# Side-chain swaps in a minibinder against a fungal peptidylprolyl isomerase

The target is a peptidylprolyl isomerase from the fungal group Dikarya, or possibly one domain of it. Its binding site combines nonpolar side chains and exposed loop backbone with several lysines and arginines.

Target sequence: MRSFIPAVIISLAAFAVAKEEAPTDLHIETTFMPEDCKVKAKAGDKIKVHYTGTLFDTGVQFDSSIPRGNPLPLTLGVGQVIKGWDQGLLDMCVGEHRKLTIPAFLAYGERGAGGVIPPNAALVFTTELVSLDSKSPSSDEL

The starting design is a helical minibinder of 66 residues: MSLKEAFESFLEMIQDMKEENGGLSEKDKLFFMIQFEDFMDQNKEEMSPEEKEEFVKEFKKFLLKQ

Modelled complex:
Amino acid sequence: MRSFIPAVIISLAAFAVAKEEAPTDLHIETTFMPEDCKVKAKAGDKIKVHYTGTLFDTGVQFDSSIPRGNPLPLTLGVGQVIKGWDQGLLDMCVGEHRKLTIPAFLAYGERGAGGVIPPNAALVFTTELVSLDSKSPSSDEL
Amino acid sequence: MSLKEAFESFLEMIQDMKEENGGLSEKDKLFFMIQFEDFMDQNKEEMSPEEKEEFVKEFKKFLLKQ
Repeated sequence: MRSFIPAVIISLAAFAVAKEEAPTDLHIETTFMPEDCKVKAKAGDKIKVHYTGTLFDTGVQFDSSIPRGNPLPLTLGVGQVIKGWDQGLLDMCVGEHRKLTIPAFLAYGERGAGGVIPPNAALVFTTELVSLDSKSPSSDEL
Repeated sequence: MSLKEAFESFLEMIQDMKEENGGLSEKDKLFFMIQFEDFMDQNKEEMSPEEKEEFVKEFKKFLLKQ
């Protein structure tokens, strides 16, 4: 009887190790960049974003704008959304896609949110910048 | 940004969503309840009891107003 059991065991161990590391910092990965990017999102801009949010530890989806068909409108950099978004969406081009891996302290922290987000949950967001209304971030002009 | 200005900016986000969608779905309301809970928690040490009560009252009014 010939056996190759050792190879199977190695594969299982590698898979388990990959699940154990929560992020300690905001991680920003561009997953698609449009050919032309003339204007980038800045703090104070009104933007519309499509997103899908999942729990880092489980991969369970807790929210998405995609089934609603309407991107989320927000003003960037003013605390309307979690800190991981205010930081992670800066400099996005219209049509750019990003994967944000957000540690809990830049998301919903120790408290979490209403049984939807557990305490100390790191989050993963896939995002697409759908539109950008780039009004002047400066208010010098009266 | 002052605490009051941050809260008013959050209410503006709700209004923008209402205008985009012609109202708020139940999922939109859940999203804003989650964001409001986070706002209140992050600012809990800066808020007076009177401010907490006012923000809750105004948030509920704004969330339920068509």

All structures and outcomes here are computed, and none has been confirmed by experiment. Each variant is made from the best design so far, called the baseline, and compared with it.

1. Q: Does Ile34→Thr strengthen binding to the target? A: No, predicted binding gets weaker. Ile34, in the binder's second helix, rests against target Tyr108, Ala113 and Val116, whereas threonine reaches only Tyr108. A smaller, more polar side chain probably covers this nonpolar patch less well, and isoleucine stays.

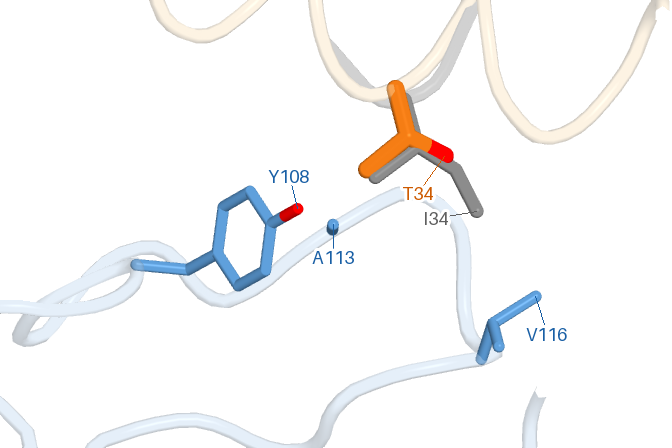
Ile34→Thr, with the old side chain in gray, the new one in orange, and target Tyr108, Ala113 and Val116 in blue. In every panel, a dashed line is a polar contact in that particular model; the text follows the consensus of the predictions, so the two can differ.

2. Q: How does Phe31→Val rate as a change to the binder? A: Very harmful, the prediction says. Phe31, in the second helix, lies against target Leu72. With valine the binder cannot be placed reliably, so its new contacts are unknown. The large ring may fill space that valine cannot, and it is retained.

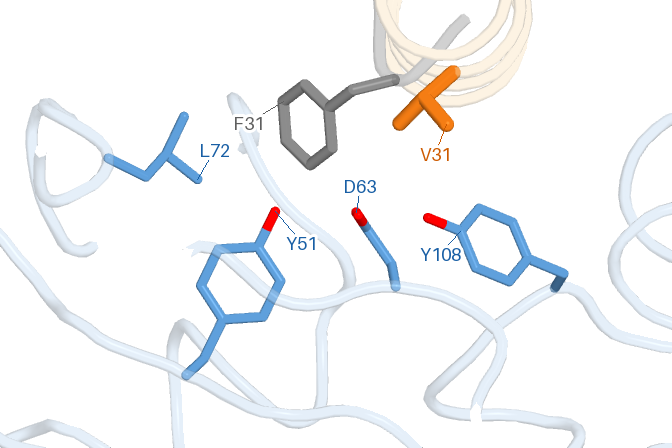
Phe31→Val, with target Tyr51, Asp63, Leu72 and Tyr108.

3. Q: What happens to binding if we go with Glu20→Gln? A: It is predicted to improve. Glu20, in the binder's first helix, forms a salt bridge with target Lys48. Glutamine hydrogen-bonds to that lysine instead, and also bonds to the backbone of target Pro71 and touches Pro73. An amide can both donate and accept hydrogen bonds, which may outweigh the lost charge. Gln20 joins the baseline.

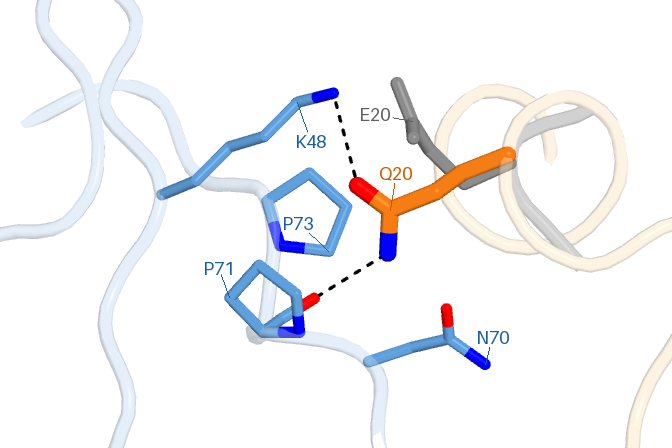
Glu20→Gln, with target Lys48, Asn70, Pro71 and Pro73.

4. Q: Does Lys27→Leu tighten the binder's hold? A: No, the modelled hold weakens. Lys27, in the second helix, leans on target Arg68, which leucine only grazes. Removing a positive charge near arginine might look helpful, but lysine's longer reach seems to matter more. The swap is dropped.

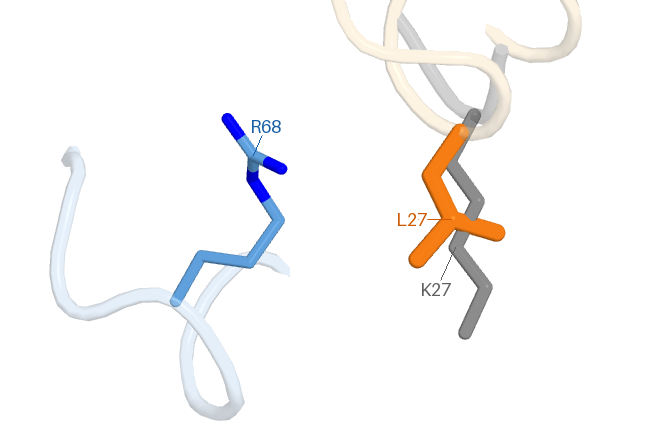
Lys27→Leu, with target Arg68.

5. Q: How should we rate Glu37→Gly? A: Neutral, most likely, going by the prediction. Glu37, in the binder's second helix, makes a salt bridge with target Arg111 and a hydrogen bond to the backbone of Gly114. Glycine keeps neither, suggesting that these bonds add little, perhaps because water competes for them. The baseline is unchanged.

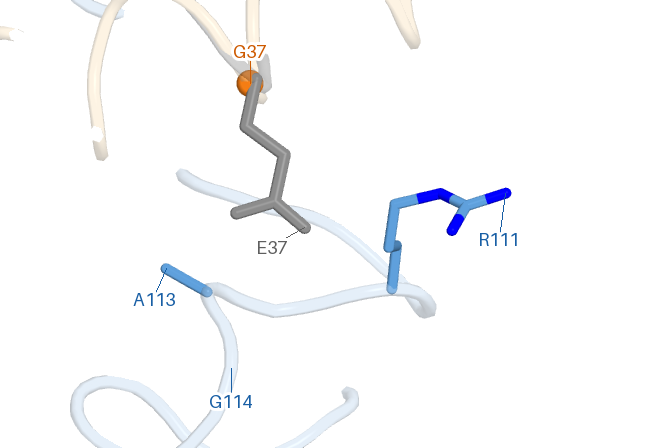
Glu37→Gly, with target Arg111, Ala113 and Gly114.

6. Q: What happens with Gln20→Arg? A: Predicted binding gets much weaker. The binder's Gln20 engages target Lys48, Pro71 and Pro73, while the arginine variant yields no trustworthy arrangement of the complex. A bulky positive group beside Lys48 is a plausible cause, since both glutamate and glutamine fit there. Gln20 stays.

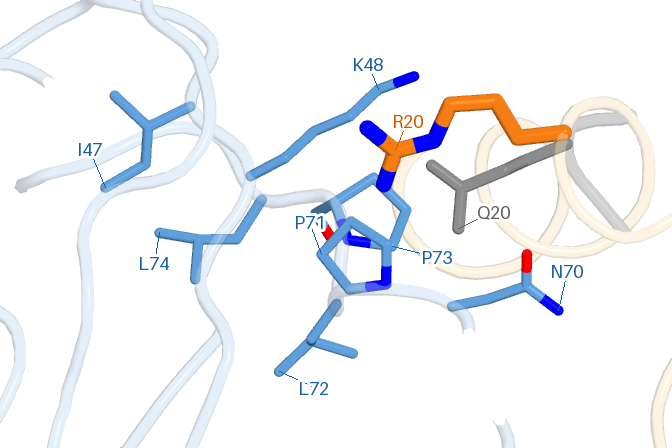
Gln20→Arg laid onto the earlier design's pose, with target residues including Lys48, Pro71 and Pro73.

7. Q: Does Asn43→Arg strengthen binding? A: Yes, computed binding is stronger. Asn43, in the binder's second helix, has no lasting contact with the target, but arginine hydrogen-bonds to the backbone of target Val78 and Gly79. Its length and hydrogen-bond donors likely suit this loop, although shifts elsewhere may contribute. Among them, binder Asp38 gains a bond to the backbone of target Ile82, and binder Met13 moves from target Leu72 to Leu74. Arg43 is carried forward.

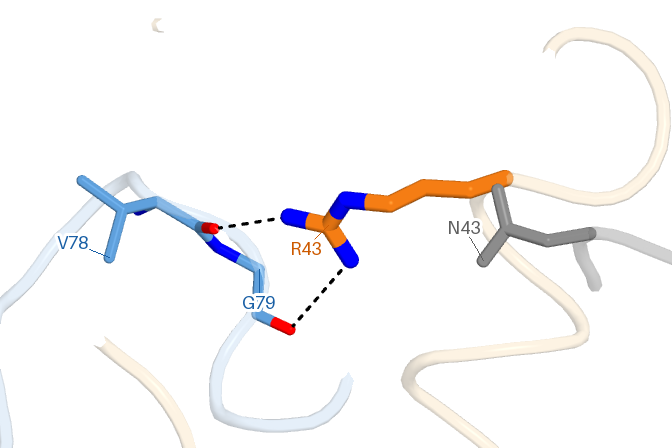
Asn43→Arg, with target Val78 and Gly79.

8. Q: How does Asp41→Arg rate? A: Harmful, according to the prediction. In this baseline, Asp41 of the second helix has no stable partner on the target. Arginine reaches target Tyr108, but binder Arg43 loses its bond to the backbone of target Gly79. That loss, or added positive charge near target Arg111, may outweigh the new contact. Asp41 remains.

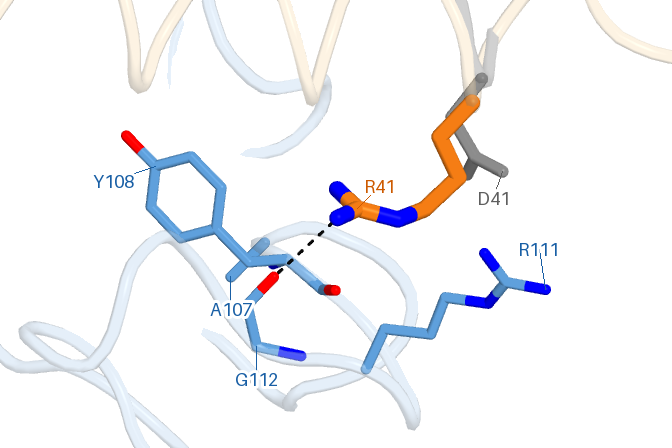
Asp41→Arg, with target Ala107, Tyr108, Arg111 and Gly112.

9. Q: What does Asp28→Ala do to binding? A: Binding is expected to weaken. Asp28, in the binder's second helix, forms a salt bridge with target Arg68 that alanine cannot make. Binder Asp38 and Arg43 also lose their bonds to the target backbone at Ile82 and Gly79, respectively. The charge pair may help seat the helix, and aspartate is kept.

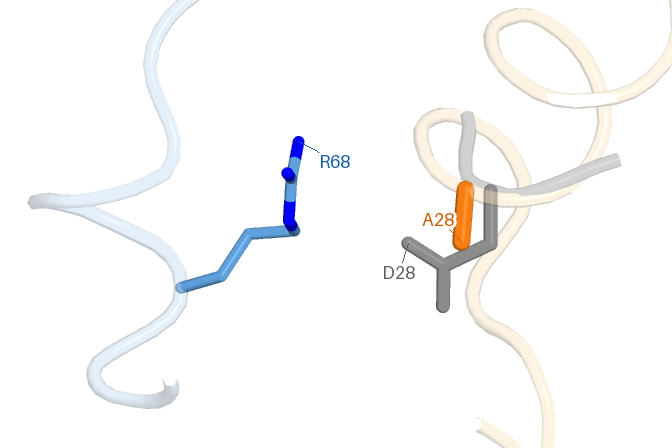
Asp28→Ala, with target Arg68.

10. Q: Does Lys65→Ser make binding stronger? A: No, predicted binding stays about the same. Position 65 lies in the binder's third helix, where neither residue steadily touches the target, which probably explains the indifference. The baseline keeps lysine.

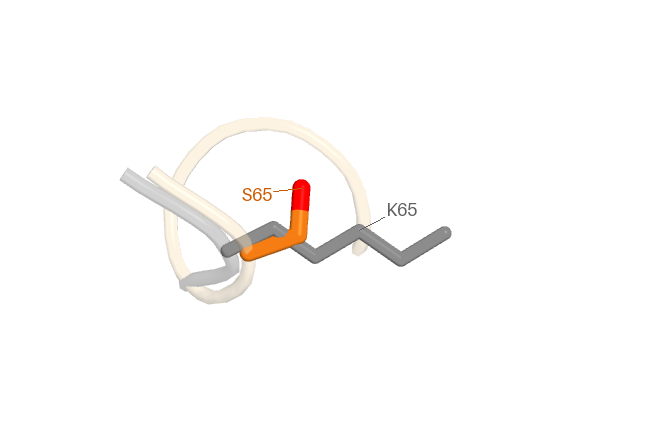
Lys65→Ser, with no target residue close enough to be drawn.

11. Q: How would you rate Met13→Phe? A: Beneficial, by the computed result. Met13, in the binder's first helix, touches target Leu74 and Gln80. Phenylalanine keeps those neighbours and adds Leu72, Pro73 and Val81, so its broad ring appears to fill this largely nonpolar patch better. Some contacts elsewhere fade, including the bond from binder Arg43 to target Val78. Phe13 enters the baseline.

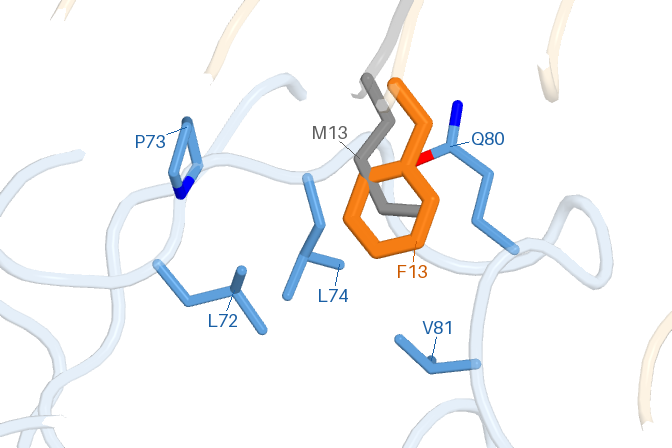
Met13→Phe, with target Leu72, Pro73, Leu74, Gln80 and Val81.

12. Q: What happens if we make Lys65→Ser in this new baseline? A: Nothing really; modelled binding is roughly unchanged. This third-helix position still sits away from the target with either side chain, and the swap is again left out.

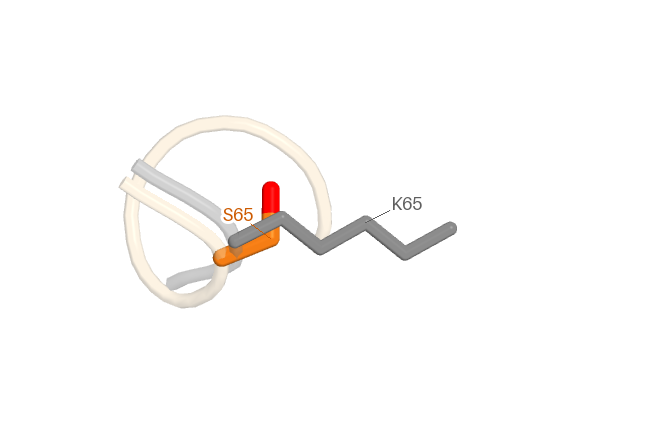
Lys65→Ser, with no target residue near enough to appear.

13. Q: Does Asp38→Leu strengthen binding? A: No, predicted binding gets far weaker. In the binder's second helix, both aspartate and leucine sit against target Ile82 and Tyr108, but with leucine, binder Gln42 loses its hydrogen bond to the backbone of target Val81. Leucine may disturb the polar fit along this loop, though the contacts hardly explain so large a drop. Asp38 stays.

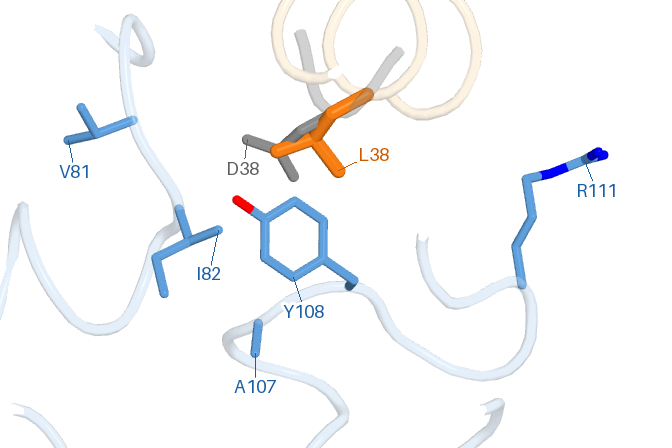
Asp38→Leu, with target Val81, Ile82, Ala107, Tyr108 and Arg111.

14. Q: How does Gln35→Lys rate as a modification? A: It is predicted to be very harmful. Either residue, in the binder's second helix, hydrogen-bonds to target Tyr108. With lysine, however, binder Ile34 parts from target Tyr108 and Ala113, and binder Phe13 from target Val81. A charge in these fairly nonpolar surroundings probably unsettles the packing. Glutamine is retained.

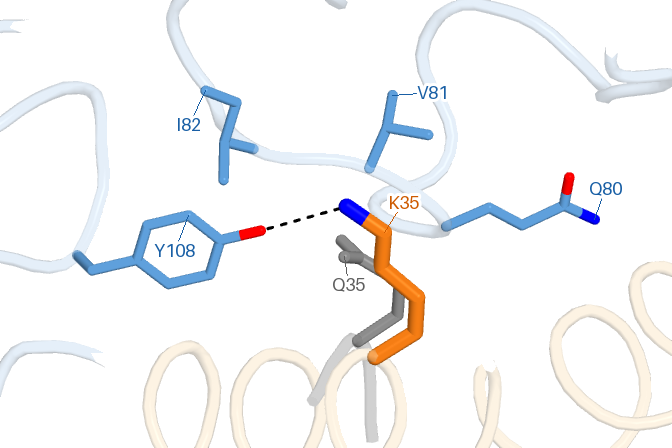
Gln35→Lys, with target Gln80, Val81, Ile82 and Tyr108.

15. Q: What happens if we choose Glu37→His? A: Very little changes in computed binding. The binder's Glu37 only brushes target Arg111 in this baseline, and histidine makes a hydrogen bond to it. As the glycine variant suggests, bonds from this position seem to be worth little. The baseline stands.

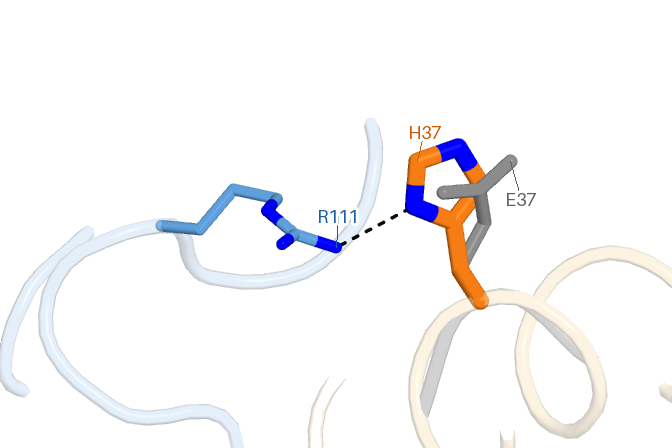
Glu37→His, with target Arg111.

16. Q: Does Asp38→Trp improve binding? A: No, binding is expected to stay about the same. Tryptophan keeps aspartate's contacts with target Ile82 and Tyr108, adds Gly79 and Val81, and hydrogen-bonds to the backbone of Ala107. Among other shifts, binder Phe13, Ile34 and Gln42 lose their contacts with target Pro73, Ala113 and Val81, respectively. Tryptophan's gains may offset these losses, a compensation that leucine lacks. Aspartate stays.

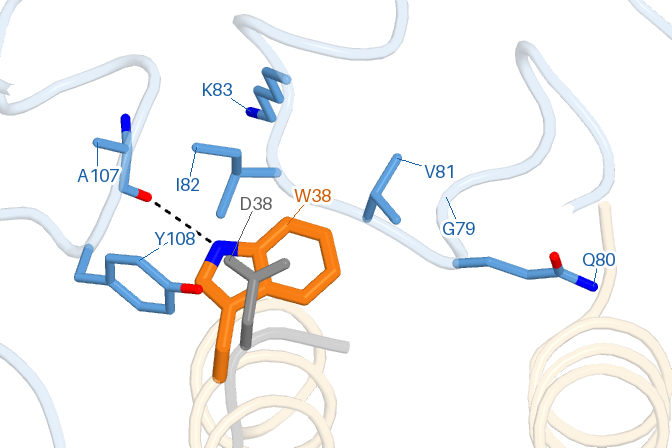
Asp38→Trp, with target residues including Gly79, Val81, Ile82, Ala107 and Tyr108.

17. Q: How should Glu12→Asn be rated? A: Most likely neutral, as modelled. Glu12, in the binder's first helix, forms a salt bridge with target Lys46 in the starting design but scarcely reaches it in this baseline. Asparagine makes no lasting contact, and there is apparently little to lose. The swap is not kept.

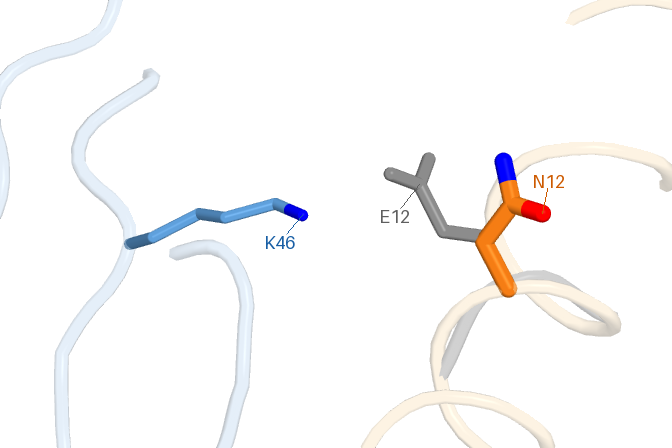
Glu12→Asn, with target Lys46.

18. Q: What becomes of binding with Phe13→Val? A: It is predicted to weaken sharply. Valine still touches target Pro73 and Leu74 but gives up Leu72, Gln80 and Val81, and binder Ser9 loses its backbone hydrogen bond to target Gln80. New contacts, such as binder Phe32 against target Leu72, evidently do not compensate. The order of phenylalanine, methionine and then valine suggests that this patch rewards bulk. Phe13 remains.

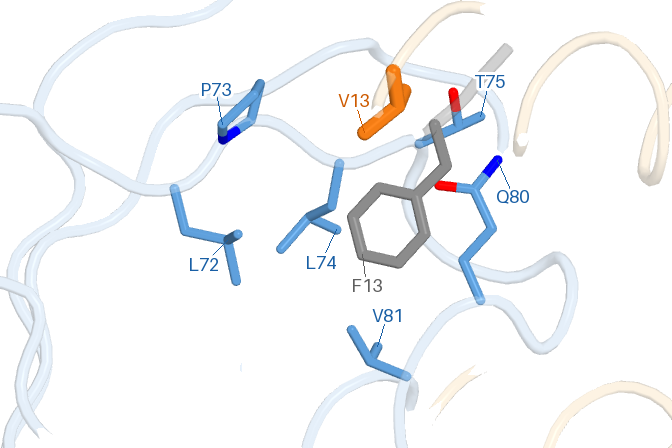
Phe13→Val, with target Leu72, Pro73, Leu74, Thr75, Gln80 and Val81.

19. Q: Does Glu37→Ala strengthen binding? A: No, predicted binding is about the same. Alanine loses the faint contact between binder Glu37 and target Arg111. Together with glycine and histidine, it points to a tolerant position. The baseline keeps glutamate.

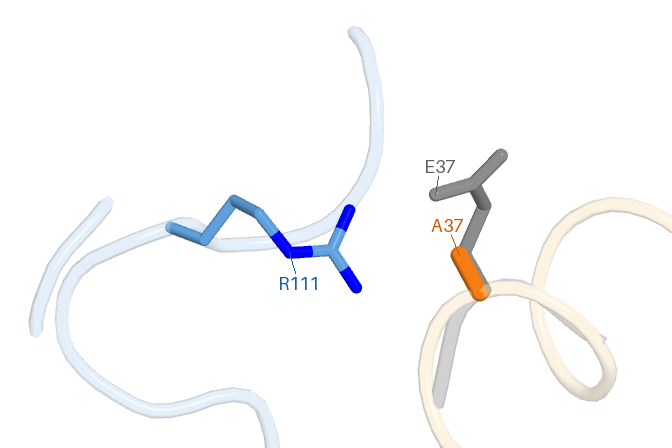
Glu37→Ala, with target Arg111.

The best design overall carries Met13→Phe/Glu20→Gln/Asn43→Arg. It is predicted to bind far better than the starting design, and its interface is modelled with confidence.

Final sequence: MSLKEAFESFLEFIQDMKEQNGGLSEKDKLFFMIQFEDFMDQRKEEMSPEEKEEFVKEFKKFLLKQ

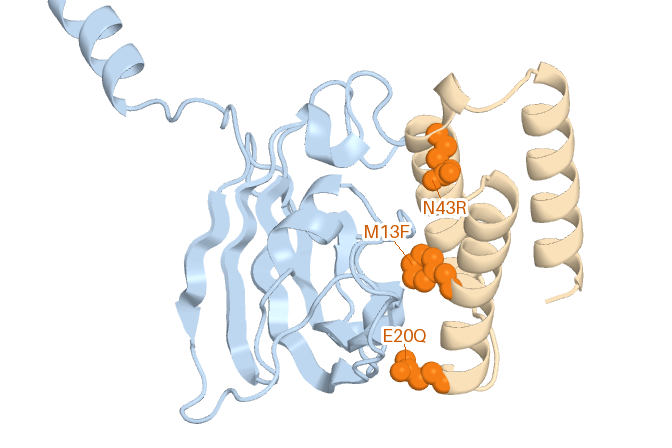
The whole final complex, with the target in pale blue, the binder in pale orange and the side chains of Met13→Phe/Glu20→Gln/Asn43→Arg as orange spheres.

What does this target want from a binder? The predictions favor large nonpolar side chains over its nonpolar patches: binder Phe13 across target Leu72, Pro73, Leu74 and Val81, binder Phe31 against target Leu72, and binder Ile34 against target Tyr108, Ala113 and Val116.

Around this core they favor neutral amides, with binder Gln20 bonding to target Lys48 and Pro71, and binder Gln35 to target Tyr108. Binder position 38 accepts aspartate or tryptophan. The binder's Lys27, Asp28 and Arg43 each fare better than the alternative tried, although none holds a steady contact in the final model. Binder positions 12, 37 and 65 tolerate the swaps tested.

The predictions argue against shrinking the binder's side chains at 13, 31 or 34, placing leucine at 27 or 38, or removing the acid at 28. They also disfavor a positive charge at 20, 35 or 41 of the binder.